# A nanobody on a Thioalkalivibrio dehydrogenase domain, residue by residue

The target is an aspartate/homoserine dehydrogenase NAD-binding domain-containing protein from Thioalkalivibrio; the sequence used may be only one domain of it. The binder is a nanobody, a single antibody domain that reaches its target mainly through three loops, CDR1 to CDR3. No one has measured binding here: both the structures and the effects described below are computed by a structure prediction model.

Target sequence: MAIQIAIVGLGRVGGRFLELLLDSDTPGMEISAVSEQGDTDGRKLAQARGIPVESVEEILARGDQVDVVYDLTGQAEVRQRLREGMQRGGNCHTVVAPEVMAHLTWSLLTHEAPPDVHANMGY

Starting nanobody: QVQLVESGGGLVQPGGSLRLSCAASRSLSDFSRVGWYRQAPGKERESVASHFSNGNIYYADSVKGRFTISRDNAKNTVYLQMNSLKPEDTAVYYCTTLEKGATELSWGQGTQVTVSS

Structure prediction before any mutation:
């Protein structure tokens, strides 16, 4: 059983993170869905690879079928929508991972020091 | 590998109804998600409705209250009941599935829905 991952935000950080995960071909993890409202390179990559592109609300509707949601938007509104949606759905399973967790994942996959986790991220 | 065959598209007047069907070549229990995307001319594909294997259902805001997704596990068929159709609903509608344990969606060939007077 593979760990099911969703990525919310495919701007500069999220798009590069998606690319890293896809290039790593790491067994035991899979990308269930991604969310990006803009016409970013990350969204185009997801579409080209056949990954479901969904709204935050559609990802939330998946419920406990998603193990980890990486919130890479840098937006407090998105974090609140994720938190509230999980409470409303009774989801005690899914973990929301902030950007620092993506940087940790990056470091483990690339064997390099993590990037500056305090850098201000925009979309 | 799954084959998905859509049917039920066509030309309909505004306010009309259509029911789309999607016959899957495998048991619907194989999928974590079954659902429908659509693509209007010149626009990106968008998810319209999803039925997840845990029973949860999603609808895009633009179709809530007008569209209903359902499934018949005995016939391996997914349906989209489309009521109160608007010209904005004109698109190619694709049946889509995500196999349990997979990342890549499977797509049908699509069925055209045209809402025009």
């Amino acid at each position: 059983m593979a760990i099911q991952i969703a990525i919310v935000g495919l701007g500069r950080v999220g798009g590069r993170f998606l690319e890293l995960l896809l290039d790593s071909d790491t067994p035991g993890m899979e990308i269930s869905a991604v969310s990006e409202q803009g016409d970013t390179d990350g969204r185009k990559l997801a579409q080209a690879r056949g990954i479901p592109v969904e709204s935050v609300e559609e990802i939330l509707a998946r419920g406990d079928q998603v193990d980890v949601v990486y919130d890479l938007t840098g937006q407090a509104e998105v974090r609140q929508r994720l938190r509230e949606g999980m409470q409303r759905g009774g989801n005690c399973h899914t973990v929301v991972a902030p950007e620092v967790m993506a940087h940790l994942t990056w470091s483990l996959l690339t064997h390099e020091a993590p990037p500056d986790v305090h850098a201000n991220m925009g979309y | 590998q799954v084959q998905l065959v859509e049917s039920g598209g066509g030309l309909v007047q505004p306010g009309g109804s259509l029911r789309l069907s999607c016959a899957a070549s495998r048991s619907l229990s194989d999928f974590s998600r079954v659902g429908w995307y659509r693509q209007a001319p010149g626009k990106e594909r968008e998810s319209v409705a999803s039925h997840f294997s845990n029973g949860n259902i999603y609808y895009a805001d633009s179709v809530k209250g007008r569209f209903t997704i359902s499934r018949d596990n005995a016939k391996n068929t997914v349906y989209l009941q489309m009521n109160s159709l608007k010209p904005e609903d004109t698109a190619v509608y694709y049946c889509t599935t995500l196999e349990k344990g997979a990342t890549e969606l499977s797509w049908g060939q699509g069925t055209q829905v045209t809402v025009s007077s």

Residues are numbered sequentially along each chain as shown.

## The site and the starting interface

The site on the target mixes helix, strand and loop. Its helices contribute R43, Q47, E57, E58, A61 and R62, its strands E30 and I31, and its loops a run from G50 to S55 plus G63, D64 and Q65. Acidic and basic side chains sit close together, with small greasy patches at A61 and P52.

In the starting model, the binder's CDR2 covers the helical side. F52 lies against the target's A61 and R62, Y58 against E57 and E58, and S50 hydrogen-bonds to E58. S53 hydrogen-bonds to Q65, while N54 and N56 reach the backbone of R62 and A61. From CDR1, R33 forms a salt bridge with E58. CDR3 covers the loop side: L105 pairs backbone to backbone with G50 and rests on P52, E104 packs on G50, and T103 contacts I31 and I51. The framework residues Y37, E44 and S47 add polar contacts.

## A102E

Should A102E be made, recognition of the target is predicted to deteriorate badly. A102 is in CDR3, where its small side chain only grazes the target's E30. With glutamate there, the model no longer settles on a placement for the nanobody, so there are no new contacts to read. One possible reason is that the replacement sets a second negative charge near E30. The starting design remains the best design so far.

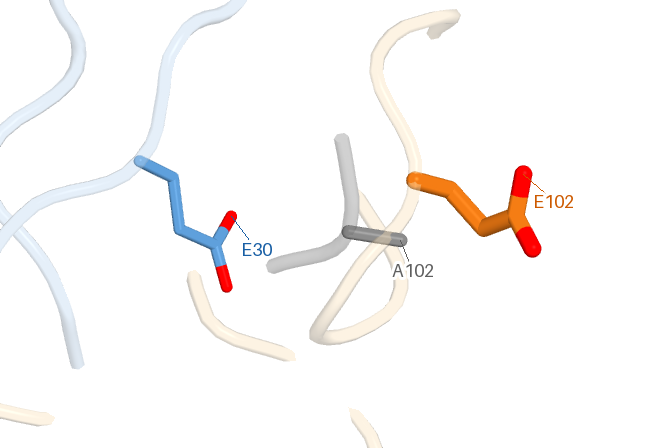
Close-up of A102E near the target's E30, with the old side chain in gray, the new one in orange and the target in blue. Throughout, dashed lines are the polar contacts of just the one model drawn; the text goes by what most predictions agree on, which may be fewer bonds.

## S53E/A102S

Two changes are made to the binder: S53E in CDR2 and A102S in CDR3. The predicted outcome for binding is a plain improvement. S53 had a hydrogen bond to the target's Q65; E53 makes only slight contact with it, but the backbone of the binder's S32 now hydrogen-bonds to Q65 instead. S102 touches E30 as lightly as A102 did. Elsewhere, Y58 loses its hydrogen bond to S55, and E44 moves out of reach of D39, a like charge. These contacts don't clearly explain the gain, and the two replacements can't be credited separately. Both are carried forward.

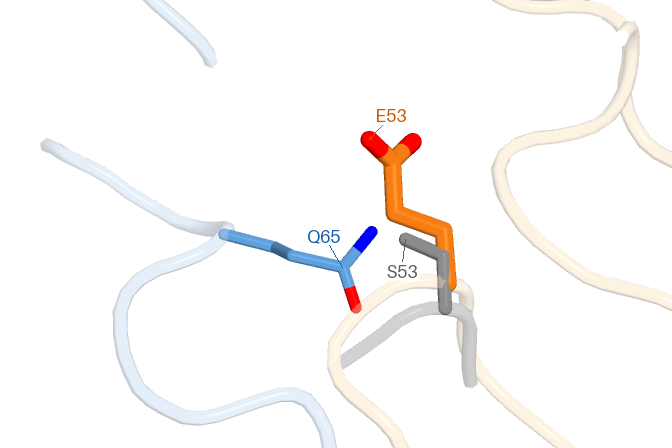
Close-up of S53E near the target's Q65.

## L105F

L105F, when placed in the best design so far, is predicted to shift binding to the target very unfavorably. L105 is the CDR3 residue that pairs with the backbone of the target's G50 and rests its side chain on P52. With phenylalanine, the model finds no dependable placement, and both contacts go unconfirmed. The larger aromatic ring may simply not fit where leucine did. L105 stays.

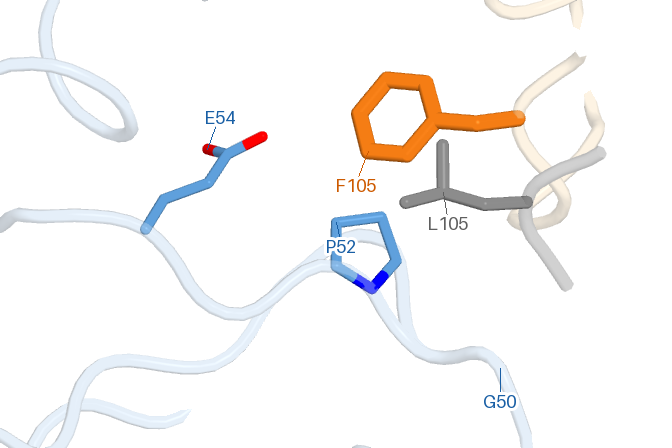
Close-up of L105F near the target's G50, P52 and E54.

## E53D/L105R

There is reason to expect that E53D/L105R makes binding to the target much weaker, going by the prediction. The first replacement shortens an acid in CDR2 that lightly touches the target's Q65. The second puts a long, positively charged side chain where L105 rests on P52. Again the nanobody has no settled position in the model. Losing a greasy side chain at P52 is a plausible cause, but this round can't separate it from the change at position 53. Neither replacement is kept.

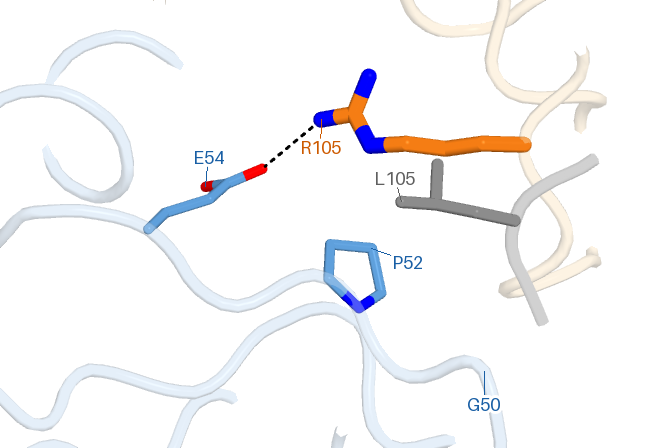
Close-up of L105R near the target's G50, P52 and E54.

## F52V/Y58N

I'd call F52V/Y58N a clear loser for binding the target, as predicted. Both positions are in CDR2. F52 lies on the target's A61 and R62, and Y58 covers E57, E58 and A61. Valine and asparagine are both smaller, and neither is aromatic; with the pair in place, the model loses its hold on where the nanobody sits. The likely reason is lost surface cover over the helix, though the share of each residue is unknown. The best design so far keeps both aromatics.

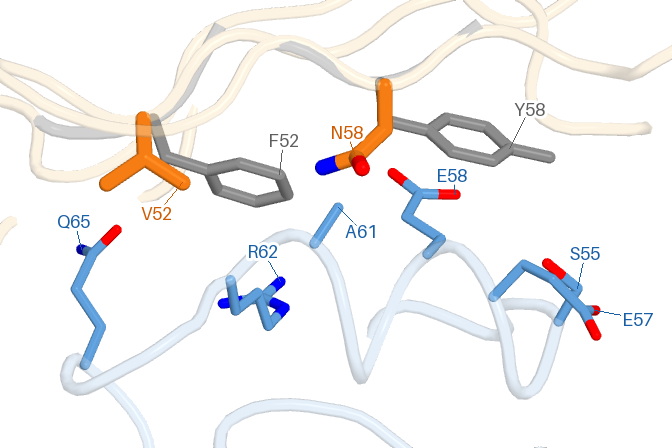
Close-up of F52V and Y58N, with the variant laid onto the earlier design's pose, near the target's S55, E57, E58, A61, R62 and Q65.

## L98F

Next to the best design so far, the L98F variant is predicted to bind the target about equally well. L98, in CDR3, makes light contact with the target's S32, P52 and R62. Phenylalanine packs more firmly on P52, but the binder's T103 gives up its packing on I31. The gain and the loss may offset each other. With no advantage shown, L98 is retained.

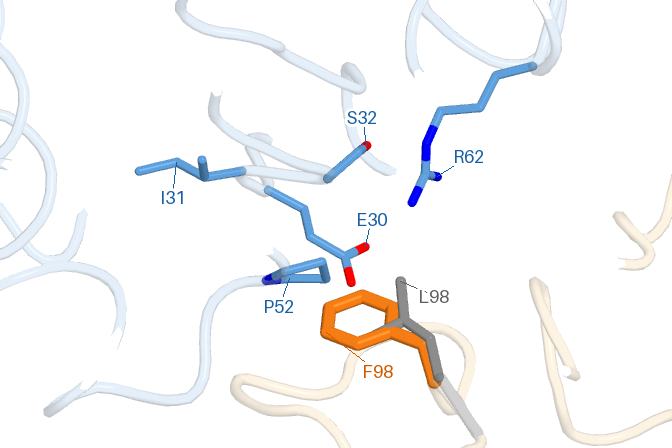
Close-up of L98F near the target's E30, I31, S32, P52 and R62.

## Y58F/L105Y

Should Y58F/L105Y be made, recognition of the target is predicted to deteriorate plainly. F58, in CDR2, still covers the target's E57 and E58 but no longer A61. In CDR3, Y105 keeps its packing on P52 and gains a hydrogen bond to E54, yet loses the backbone pairing with G50 that L105 had. R33 and E44 pick up salt bridges with E54 and R43, while the hydrogen bonds from S32 to Q65 and from Y37 to V53 disappear. The new polar contacts apparently don't make up for those lost, but the two replacements can't be told apart. The best design so far is unchanged.

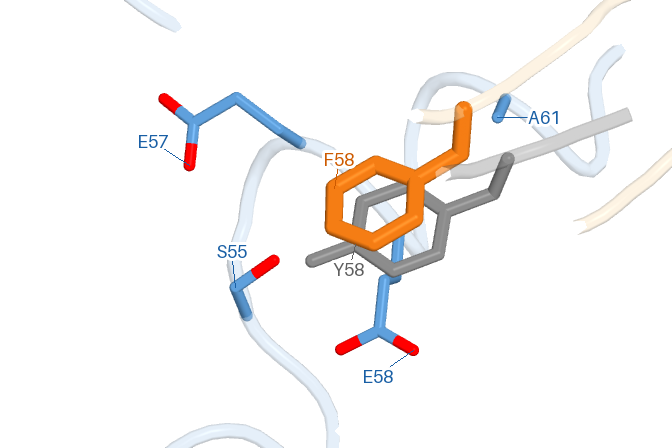
Close-up of Y58F near the target's S55, E57, E58 and A61.

## Y58F/L105G

The changes made to the binder are Y58F, again, and L105G. The predicted outcome for binding is a steep decline. This time F58 keeps all of the tyrosine's packing on the target's E57, E58 and A61. G105 keeps the backbone pairing with G50 but has no side chain to rest on P52, and the binder's E104 leaves G50. New salt bridges from R33 to E54 and from E44 to R43 don't rescue the design. The missing greasy side chain at 105 is a reasonable suspect, though Y58F came with it. Neither replacement is adopted.

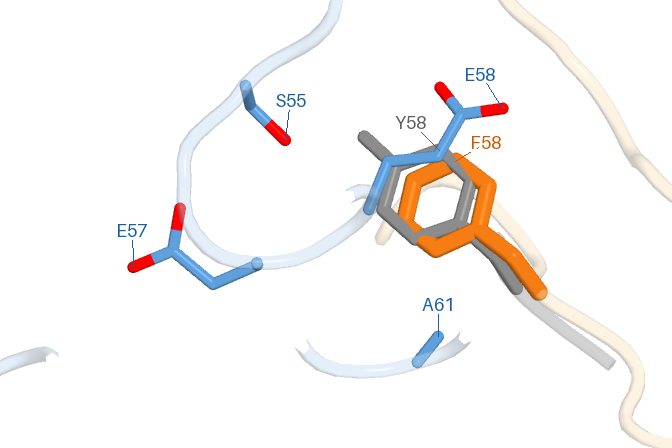
Close-up of Y58F, from the variant that also carries L105G, near the target's S55, E57, E58 and A61.

## L98H/E104G

L98H/E104G, when placed in the best design so far, is predicted to shift binding to the target favorably, by a plain margin. Both residues are in CDR3. H98 packs on the target's S32 and P52, which L98 only grazed. G104 gives up the packing on G50 and keeps light contact with R49, G50 and I51. Around them, E44 gains a salt bridge with R43 and the backbone of G101 a hydrogen bond to E30, while Y37 loses its bond to V53 and T103 its packing on I31. The firmer contact at 98 may help, but the pair was tried only together. Both replacements are carried forward.

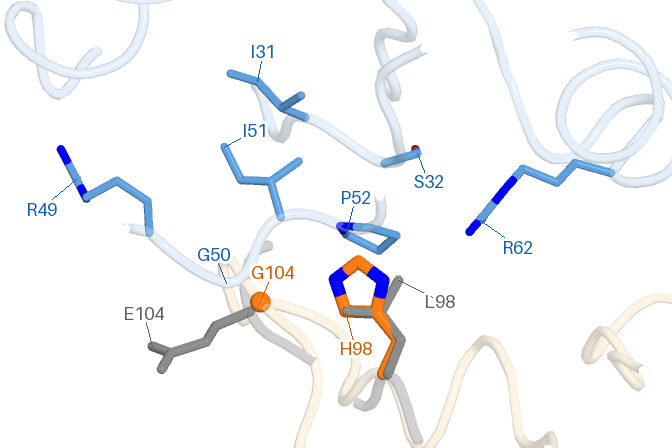
Close-up of L98H and E104G near the target's I31, S32, R49, G50, I51, P52 and R62.

## S102E

There is reason to expect, from the prediction, that S102E makes binding to the target neither stronger nor weaker. The glutamate that did so badly at this CDR3 position in the starting design now touches the target's E30 as lightly as S102 does, and the nanobody keeps its place. Closeness to E30 therefore can't by itself explain the earlier failure. The surroundings differ now, including the loss of the acid at 104, which may make another acid easier to accept. S102 stays.

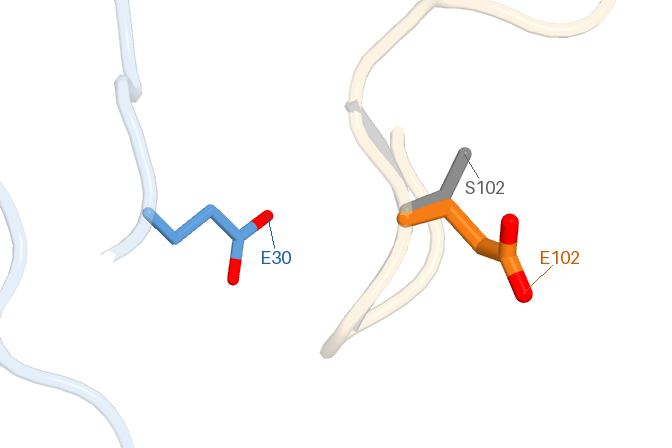
Close-up of S102E near the target's E30.

## F52S/L105F

I'd call F52S/L105F a heavy loser for binding the target, as predicted. F52S swaps the CDR2 aromatic on the target's A61 and R62 for a small polar residue, and L105F returns the bulky ring to CDR3 beside G50 and P52. The model can't place this variant with any assurance. Both changes disturb greasy contacts, which is a likely reason, but the round doesn't divide the blame. F52 and L105 both remain.

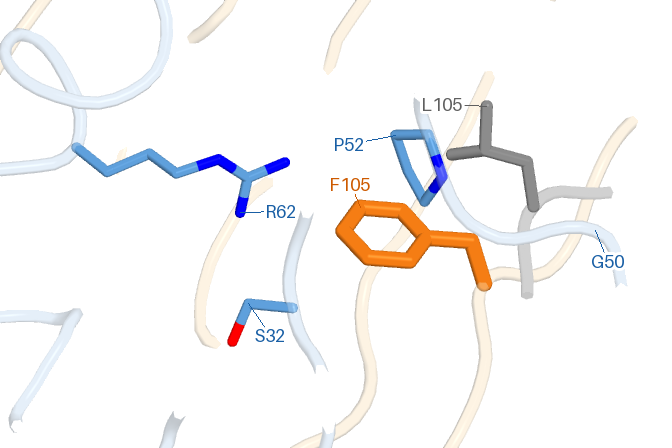
Close-up of L105F, from the variant that also carries F52S, near the target's S32, G50, P52 and R62.

## I57P

Next to the best design so far, the I57P variant is predicted to bind the target worse. I57 sits in CDR2 and makes only slight contact with the target's A61, as does P57. The differences are in its neighbors: F52 gains packing on E58 and Y58 a hydrogen bond to S55, but N54 loses its hydrogen bond to D64 and Y58 its packing on A61. Those losses may outweigh the gains. I57 is kept.

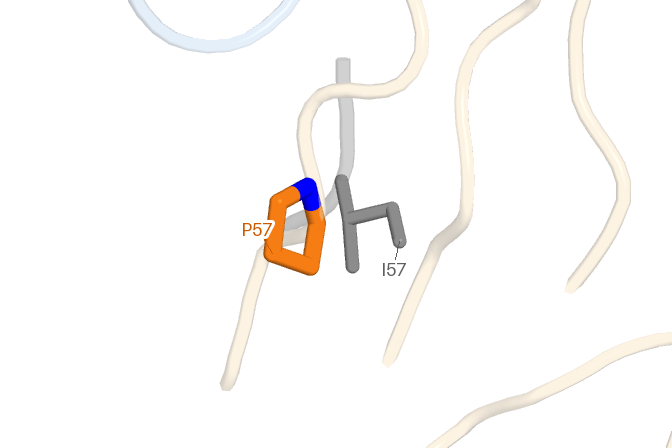
Close-up of I57P, where no target residue is close enough to be drawn.

## E53D

Should E53D be made, recognition of the target is predicted to improve plainly. E53, in CDR2, had only brushed the target's Q65. The shorter D53 hydrogen-bonds to it, and the binder's N56 gains a hydrogen bond to the backbone of R62. The shorter acid seems to suit this spot better. Since aspartate does well here alone, suspicion for the earlier E53D/L105R failure shifts toward R105, although CDR3 has changed since. D53 joins the best design so far.

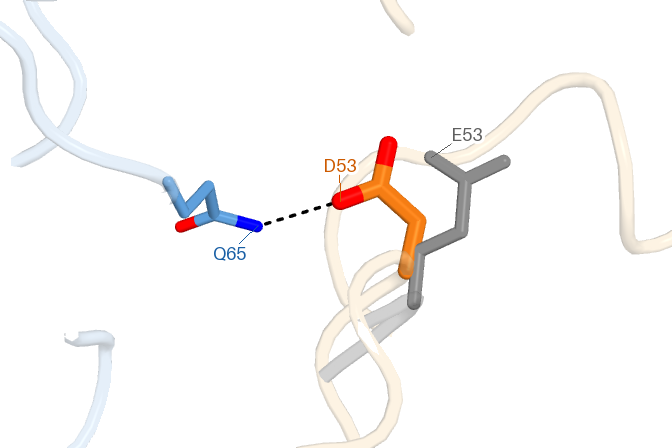
Close-up of E53D near the target's Q65.

## Y58D

A change is made to the binder: Y58D. The predicted outcome for binding is a severe decline. Y58 is the CDR2 aromatic that covers the target's E57, E58 and A61. Aspartate is smaller and brings a negative charge toward two glutamates, so repulsion and lost cover are both likely reasons. The model gives no reliable placement. As the only replacement made, it carries the loss alone, and Y58 stays.

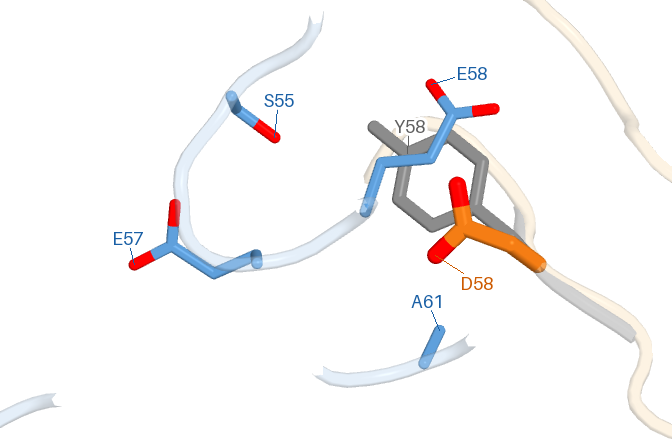
Close-up of Y58D, with the variant laid onto the earlier design's pose, near the target's S55, E57, E58 and A61.

## F52A/N54K

F52A/N54K, when placed in the best design so far, is predicted to shift binding to the target very unfavorably. In CDR2, F52 now packs on the target's A61, R62 and Q65, and N54 hydrogen-bonds to D64 and to the backbone of R62. Alanine removes most of the aromatic's bulk, and lysine brings a positive charge near R62. Either could be why the model loses the nanobody's position; the round can't say which. Both original residues are kept.

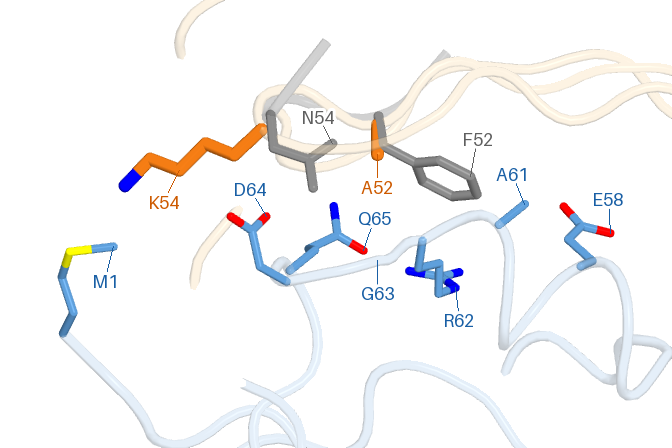
Close-up of F52A and N54K, with the variant laid onto the earlier design's pose, near the target's M1, E58, A61, R62, G63, D64 and Q65.

## S50G/F52I

There is reason to expect that S50G/F52I makes binding to the target much weaker, again as a prediction. Here the nanobody does keep a place in the model, so the CDR2 losses can be read. G50 has no side chain to hydrogen-bond to the target's E58, as S50 did. I52 still packs on A61 and R62 but not on Q65. The bonds from S32 to Q65, N54 to D64 and N56 to the backbone of R62 also go. Fewer polar contacts and a smaller side chain at 52 probably both matter. The best design so far stands.

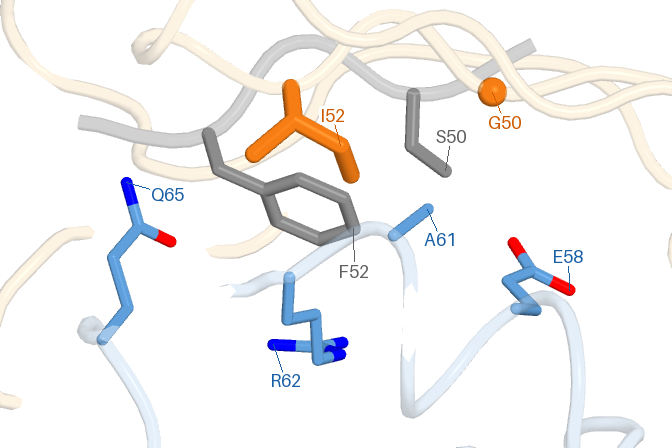
Close-up of F52I and S50G near the target's E58, A61, R62 and Q65.

## D53N

I'd call D53N a loser for binding the target, by a plain predicted margin. N53, in CDR2, keeps the hydrogen bond to the target's Q65, and no other listed contact changes. What disappears is the negative charge, so the charge itself probably helps here, though the contacts don't show how. D53 is retained.

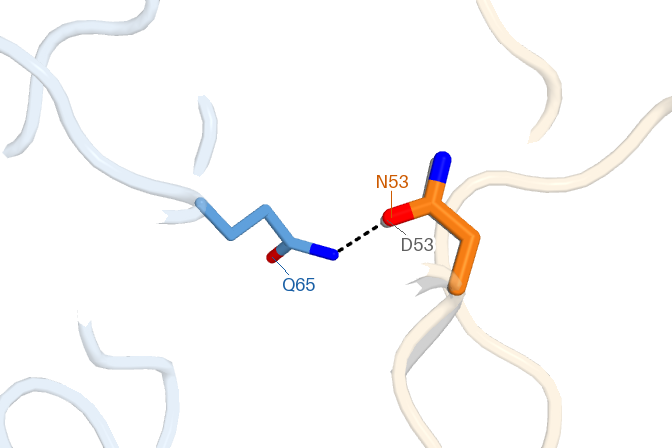
Close-up of D53N near the target's Q65.

## S32A/D53K

Next to the best design so far, the S32A/D53K variant is predicted to bind the target worse. A32, in CDR1, still hydrogen-bonds to the target's Q65 through its backbone, so that contact doesn't need the serine side chain. K53, in CDR2, now reaches Q65 through its backbone only. F52 loses its packing on Q65, Y58 its packing on A61, and N56 its bond to the backbone of R62. Reversing the charge at 53 is a likely reason, with the caveat that S32A came along. Neither replacement is kept.

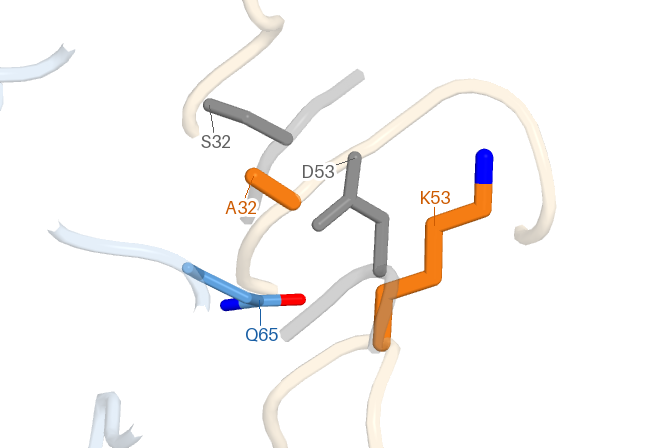
Close-up of D53K and S32A near the target's Q65.

## The overall best design

The overall best is the design reached with E53D. It differs from the start by S53D, L98H, A102S and E104G, and is predicted to bind far better than the starting nanobody.

Final nanobody: QVQLVESGGGLVQPGGSLRLSCAASRSLSDFSRVGWYRQAPGKERESVASHFDNGNIYYADSVKGRFTISRDNAKNTVYLQMNSLKPEDTAVYYCTTHEKGSTGLSWGQGTQVTVSS

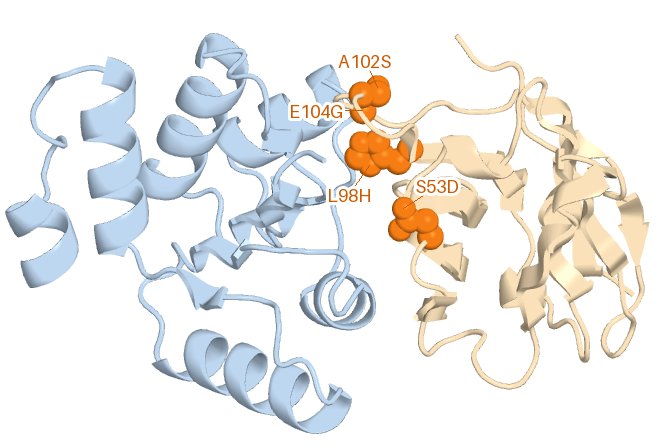
The whole final complex, with the target in pale blue, the binder in pale orange and the side chains that differ from the start as orange spheres.

## What this target wants from a binder

The predictions favor a broad aromatic cover over the target's helix. At 52, keep phenylalanine against A61, R62 and Q65: valine, serine, alanine and isoleucine all accompany large losses, though always with a second replacement. At 58, keep tyrosine over E57, E58 and A61. Aspartate fails there alone, and asparagine fails alongside F52V. Phenylalanine can preserve the packing, but it was tried only with changes at 105, so its own effect is open.

Near Q65, position 53 favors a short acid. Aspartate is predicted to beat glutamate and asparagine in direct comparisons, and lysine also does worse, alongside S32A. Around it, small polar residues do useful work: S50 toward E58, and N54 and N56 toward the backbone of R62 and A61. Glycine at 50 and lysine at 54 appear only in failed pairs, so the case for keeping the originals is reasonable but not isolated.

On the loop side, position 105 favors leucine, which joins backbone pairing with G50 to a greasy contact on P52. Phenylalanine fails there alone; arginine, tyrosine and glycine fail in company. Histidine at 98 with glycine at 104 is favored as a pair, while phenylalanine at 98 changes little. At 102, a small residue is the safer choice, since glutamate is harmful in one setting and neutral in another.

The main things to avoid are an acid facing E57 and E58, a shrunken side chain at 52, and bulk or charge in place of L105. Proline at 57 is also disfavored, even though that residue hardly meets the target itself.